The target is the S1 motif domain of the rRNA biogenesis protein RRP5 from Arabidopsis thaliana.

Target sequence: GDMISGRIRRVEPFGLFIDIDQTGMVGLCHISQLSDDRMENVQARYKAGESVRAKILKLDEEKKRISLGMK

Starting nanobody, numbered sequentially along the chain: DVQLVESGGGLVQAGGSLRLSCAASGFTISDYLVYWGRQAPGKGREWVSDIQSDDGKTYYASSVKGRFTISRDNAKNTLYLQMNNLKPEDTALYYCVKVDYTAYSPSTVWGQGTQVTVSS

The two are predicted to dock like this:
Amino acid sequence: GDMISGRIRRVEPFGLFIDIDQTGMVGLCHISQLSDDRMENVQARYKAGESVRAKILKLDEEKKRISLGMK
Amino acid sequence: DVQLVESGGGLVQAGGSLRLSCAASGFTISDYLVYWGRQAPGKGREWVSDIQSDDGKTYYASSVKGRFTISRDNAKNTLYLQMNNLKPEDTALYYCVKVDYTAYSPSTVWGQGTQVTVSS
């Protein structure tokens, strides 16, 4: 669960793809893990290019997946 | 080839029920985030529901919670959406999306969708 900083690469209906600073890697922050009171309308709340901080929830080395949380 | 084929849409009266299916081929549906989305005429795309690949937890948009139920049949490689107590505002093209969120090359594959029309 380390904290990271990053930039929103893409805003999707299901969550955010986040470019993780200094890594060249992309993580997913699923809509259920956003700090927003509403779990819908992600596209109204976030913009690509916006800087964010997130917690690493899971690292899946085998599938090369990074799950992020912003709560 | 990776494909997602939706079916089960149609015309239904308000208060009615439909069950949508999303048949996956070319990949194992339980290995990826696969979600149901919808798009009403003149509106943007909306996330509806998904099942997490790692723990099987289900999530729903607030507009459908308590009325829609997502499920997955791994033996048939198929995702389902049971829609109960349908309302005219549920009218939309319903589609499923495979999300491959590898850290280096995230991508999505879209189904063509199945139309759901709810009459008042």

All structures and binding effects described here come from calculation, not from experiment.

What does D50N do in the binder's CDR2, where Asp50 rests against target His30 and hydrogen-bonds to it?

Prediction: Computed binding goes down sharply, and the starting design remains the reference, the best design so far. The mutant cannot be placed reliably on the target. Asparagine keeps the size of aspartate, so the negative charge or the second acceptor oxygen probably matters beside the histidine.

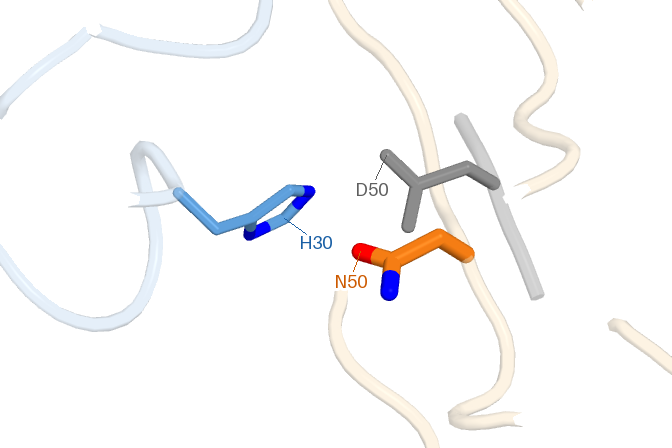
D50N beside target His30, with the old side chain gray, the new one orange and target residues blue. Dashes in these pictures mark polar contacts in a single prediction; a bond that most other predictions lack is treated as absent in the text.

Binder Val99, in CDR3, lies against target Phe14. How does V99W fare?

Prediction: It is strongly disfavored by the calculation, and no dependable binding arrangement emerges. The indole is probably too bulky for the space that valine fills.

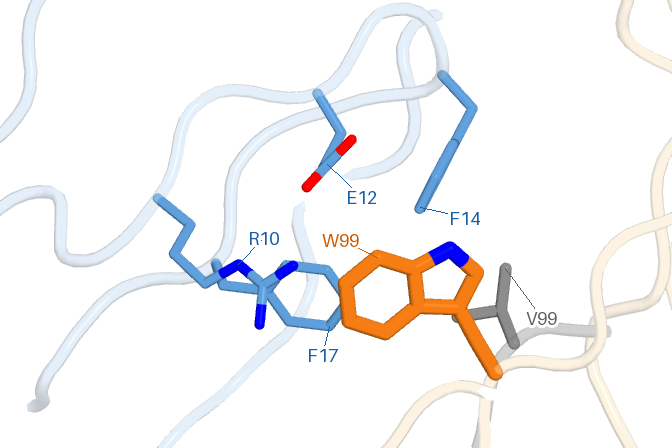
V99W with target Arg10, Glu12, Phe14 and Phe17.

In CDR1, binder Asp31 forms a salt bridge with target Lys63 and a backbone hydrogen bond to target Arg65. What follows from D31E?

Prediction: Computed binding is about the same, and the reference stands. Glutamate keeps the backbone bond but loses the salt bridge, while binder Thr108 meets target Phe14. The bridge may be dispensable, or its loss offset.

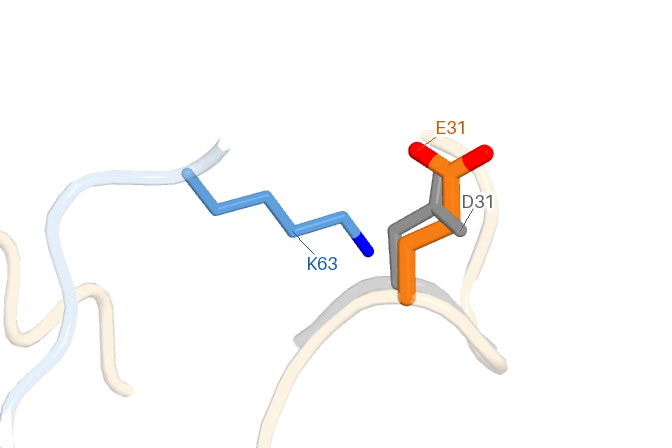
D31E near target Lys63.

What happens when V99M puts methionine in place of the binder valine touching target Phe14?

Prediction: The replacement is computed to be unfavorable. Methionine reaches target Phe17 as well as Phe14. Nearby, binder Tyr104 gains a backbone hydrogen bond to target Arg9, and binder Ala103 leaves target Ile66, suggesting that the longer side chain shifts CDR3.

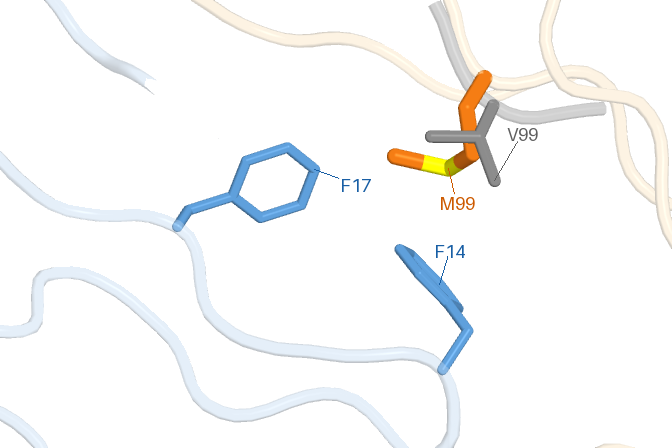
V99M with target Phe14 and Phe17.

And what of V99L, which offers leucine at the same contact with target Phe14?

Prediction: Predicted affinity is lower, so Val99 stays in the binder. Leucine also touches both target Phe14 and Phe17. Since all three larger residues do worse, this site seems to suit a compact side chain.

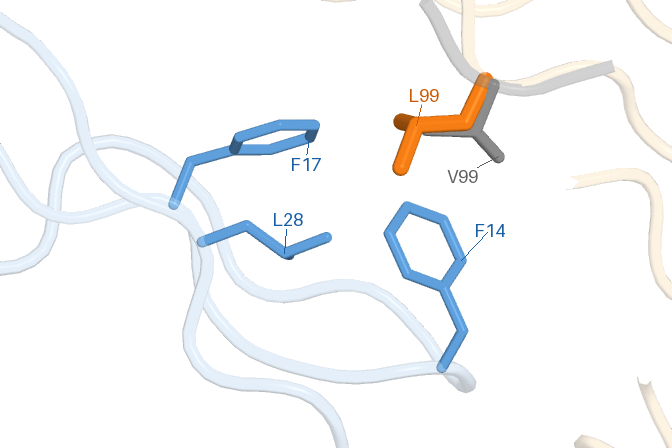
V99L with target Phe14, Phe17 and Leu28.

Binder Ser53, in CDR2, only grazes target Arg65. What is the effect of S53Q?

Prediction: The calculation finds little difference, and serine is kept. Glutamine makes equally marginal contact, so the position probably contributes little.

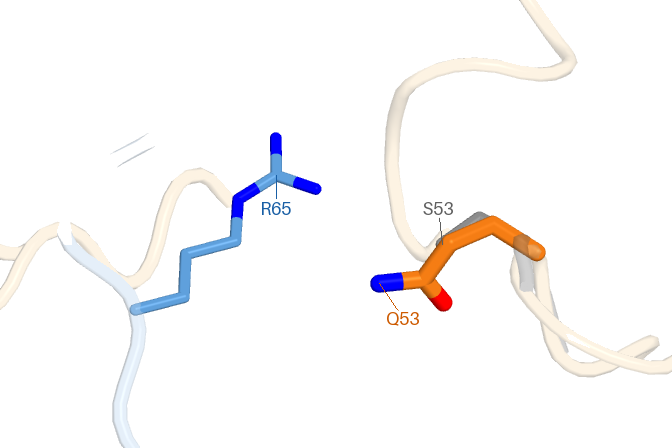
S53Q near target Arg65.

How does Y59L turn out, given that binder Tyr59 in CDR2 leans on target His30 and Ser32?

Prediction: It is predicted to improve binding, and this mutant becomes the reference. Leucine only brushes those two residues. Binder Thr108 gains contact with target Phe14, and binder Asp50 loses its close packing with target His30. These contacts do not readily explain the gain.

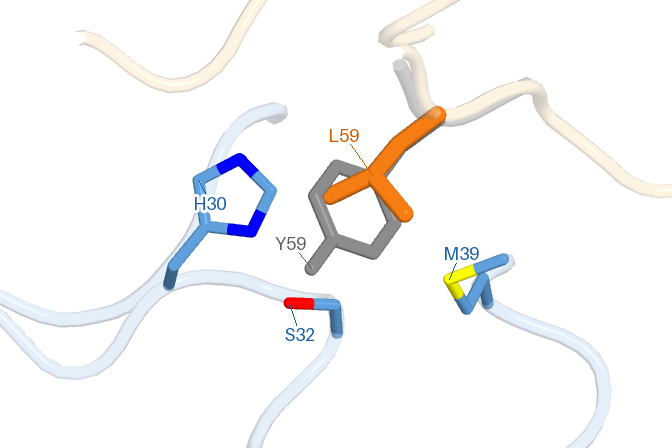
Y59L with target His30, Ser32 and Met39.

Binder Pro106, in CDR3, sits against target Phe17 and Val26. What does P106Y change?

Prediction: Computed binding goes up, and P106Y joins Y59L in the reference. On the target, tyrosine keeps Phe17, trades Val26 for Arg10 and hydrogen-bonds to Glu12. An aromatic ring with a polar tip plausibly suits this partly charged patch. Other contacts shift too: for example, binder Leu59 settles against target Ser32, and binder Asp31 loses its backbone bond to target Arg65.

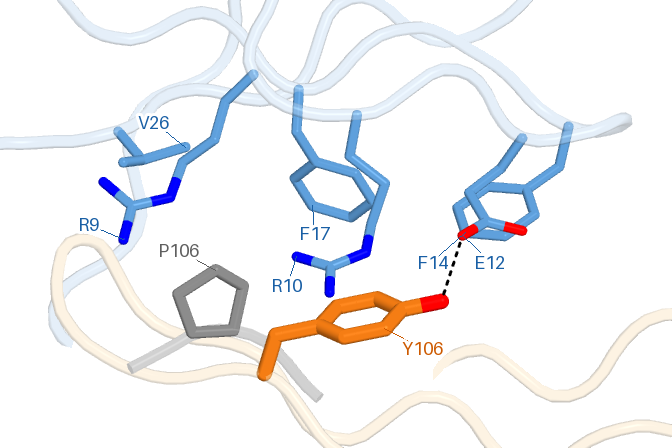
P106Y with target Arg9, Arg10, Glu12, Phe14, Phe17 and Val26.

With binder Tyr106 engaging target Arg10, Glu12 and Phe17, what comes of Y106A?

Prediction: This mutant is disfavored by the calculation. Of those partners, alanine retains only Phe17. Hydrogen bonds appear from binder Asp31 to target Arg65 and from binder Tyr101 to the backbone of target Ile66, but apparently do not make up for the missing ring and hydroxyl.

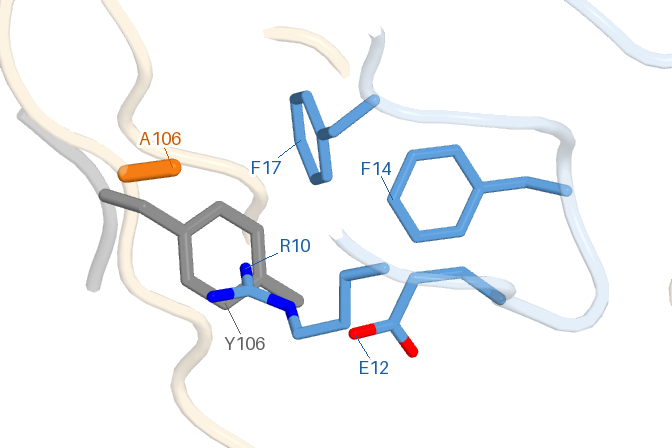
Y106A with target Arg10, Glu12, Phe14 and Phe17.

What if Y106N instead replaces that tyrosine, the partner of target Arg10, Glu12 and Phe17?

Prediction: Predicted affinity is lower, and tyrosine stays. Asparagine touches target Phe17 and hydrogen-bonds to target Arg10, but the bond to Glu12 is gone. Polarity without tyrosine's reach and broad surface seems insufficient.

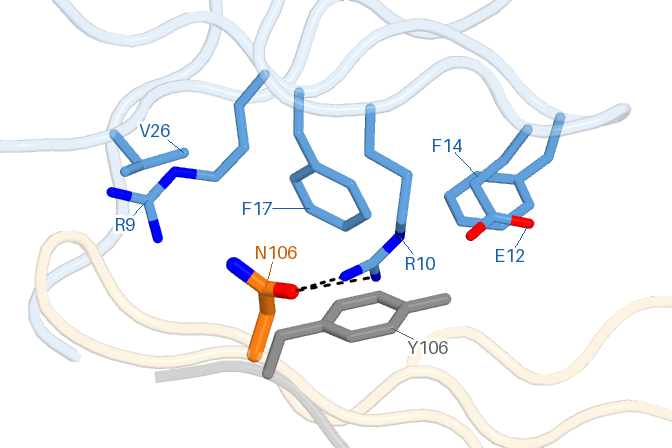
Y106N with target Arg9, Arg10, Glu12, Phe14, Phe17 and Val26.

Binder Leu59 now contacts target Ser32. How does the reversal L59Y compare?

Prediction: Computed binding hardly moves, so the reference keeps leucine. Tyrosine again meets target His30 and Ser32, while binder Trp47 loses that histidine and binder Asp31 regains its bonds to target Lys63 and Arg65. Leucine's earlier advantage does not show with Tyr106 in the binder, so it may depend on context.

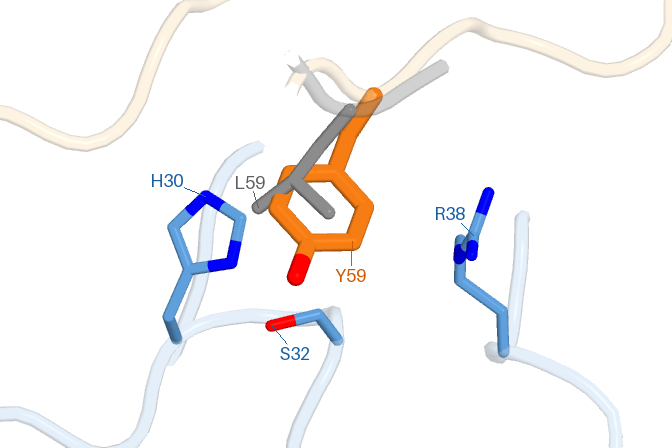
L59Y with target His30, Ser32 and Arg38.

In CDR1, binder Leu33 touches target Phe14. Where does L33F lead?

Prediction: The replacement is favored by the calculation and enters the reference. Phenylalanine keeps the contact with target Phe14, although binder Gln52 loses its hydrogen bond to target His30 and binder Leu59 parts from target Ser32. A better fit between two aromatic rings may outweigh those losses.

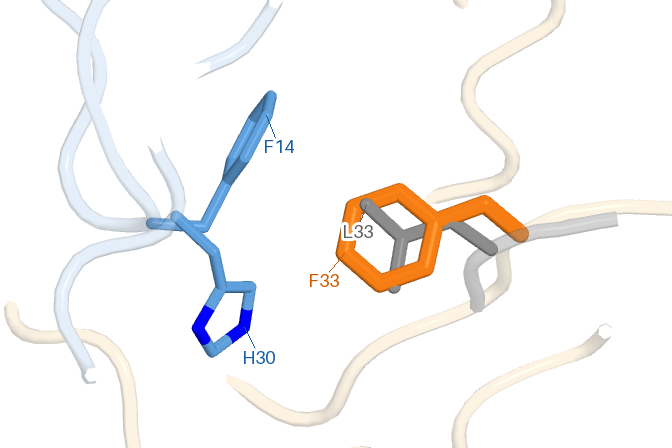
L33F with target Phe14 and His30.

What does T102D do in CDR3, where binder Thr102 lies along target Lys64?

Prediction: It is computed to be roughly neutral and is not adopted. Aspartate keeps the contact but forms no salt bridge with the lysine, which may be why the opposite charge brings no benefit.

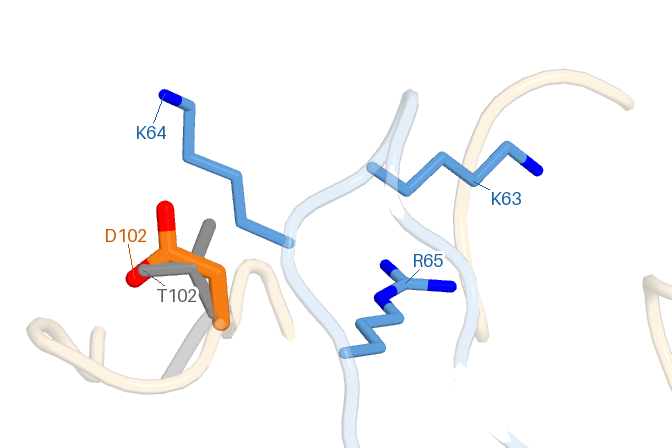
T102D with target Lys63, Lys64 and Arg65.

Binder Ser105, also in CDR3, has no lasting contact with the target. What about S105D?

Prediction: Predicted affinity is essentially unchanged, and serine remains. Aspartate finds no steady partner either, so the added charge probably has little to act on.

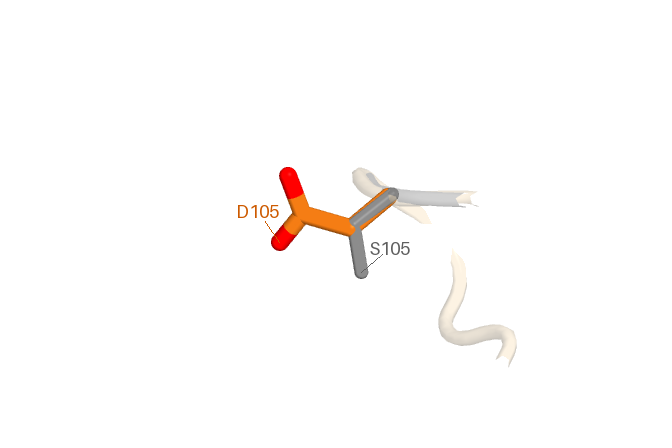
S105D, with no target residue close enough to draw.

How does T102Q fare in place of the binder threonine that contacts target Lys64?

Prediction: It is predicted to impair binding greatly and is dropped. Glutamine merely skims target Val26, Lys63 and Lys64, though binder Asp50 regains close packing with target His30. Since threonine and aspartate both serve, this part of the loop may need a short side chain.

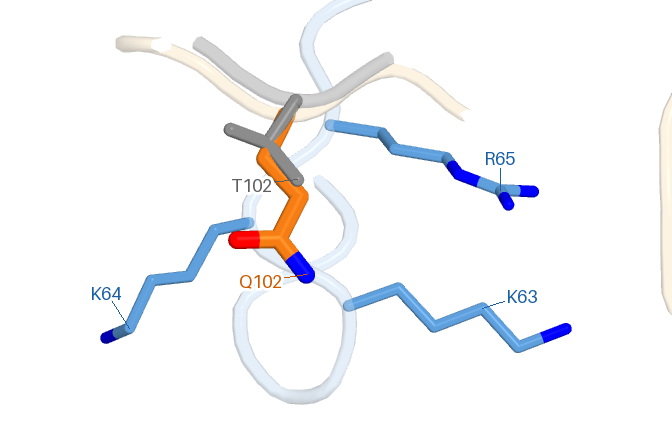
T102Q with target Lys63, Lys64 and Arg65.

Binder Tyr106 rests against target Arg10, Glu12 and Phe17 and hydrogen-bonds to the glutamate. What results from Y106V?

Prediction: Computed binding goes down steeply, and the reference stands. Valine retains only target Phe17. So does alanine, at a smaller cost, so the contacts alone do not explain the size of the drop. Valine's branching near the backbone may fit the loop poorly.

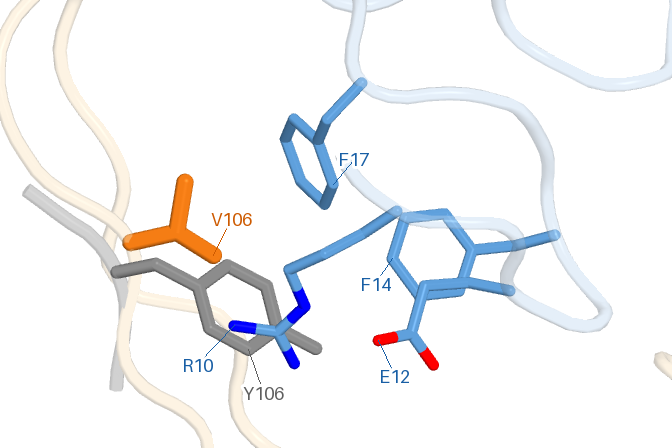
Y106V with target Arg10, Glu12, Phe14 and Phe17.

Which design is best overall?

The mutant carrying L33F, Y59L and P106Y, whose predicted binding is far better than that of the starting nanobody: DVQLVESGGGLVQAGGSLRLSCAASGFTISDYFVYWGRQAPGKGREWVSDIQSDDGKTLYASSVKGRFTISRDNAKNTLYLQMNNLKPEDTALYYCVKVDYTAYSYSTVWGQGTQVTVSS

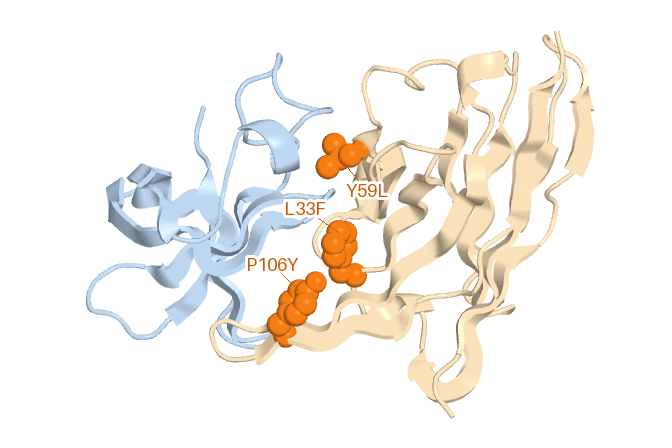
The whole final complex, with the target pale blue, the binder pale orange and the side chains that differ from the start as orange spheres.

What does this target want from a binder?

The predictions favor a hydrophobic, largely aromatic surround for target Phe14, supplied by binder Phe33, Tyr35, Trp47 and a compact Val99. They also favor aspartate at binder position 50, facing target His30, and tyrosine at 106, spanning target Arg10, Glu12 and Phe17.

Other modelled contacts go untested by replacement. Binder Tyr101 lies against target Phe17, Leu28 and Arg65, binder Ala103 pairs its backbone with target Val26 and Lys64, and binder Asp54 forms a salt bridge with target Lys58.

In the binder, position 59 accepts leucine or tyrosine once Tyr106 is present, and the replacements tried at 31, 53 and 105 make little difference. The predictions argue against asparagine at 50, larger side chains at 99, the longer glutamine at 102, and smaller substitutes for tyrosine at 106.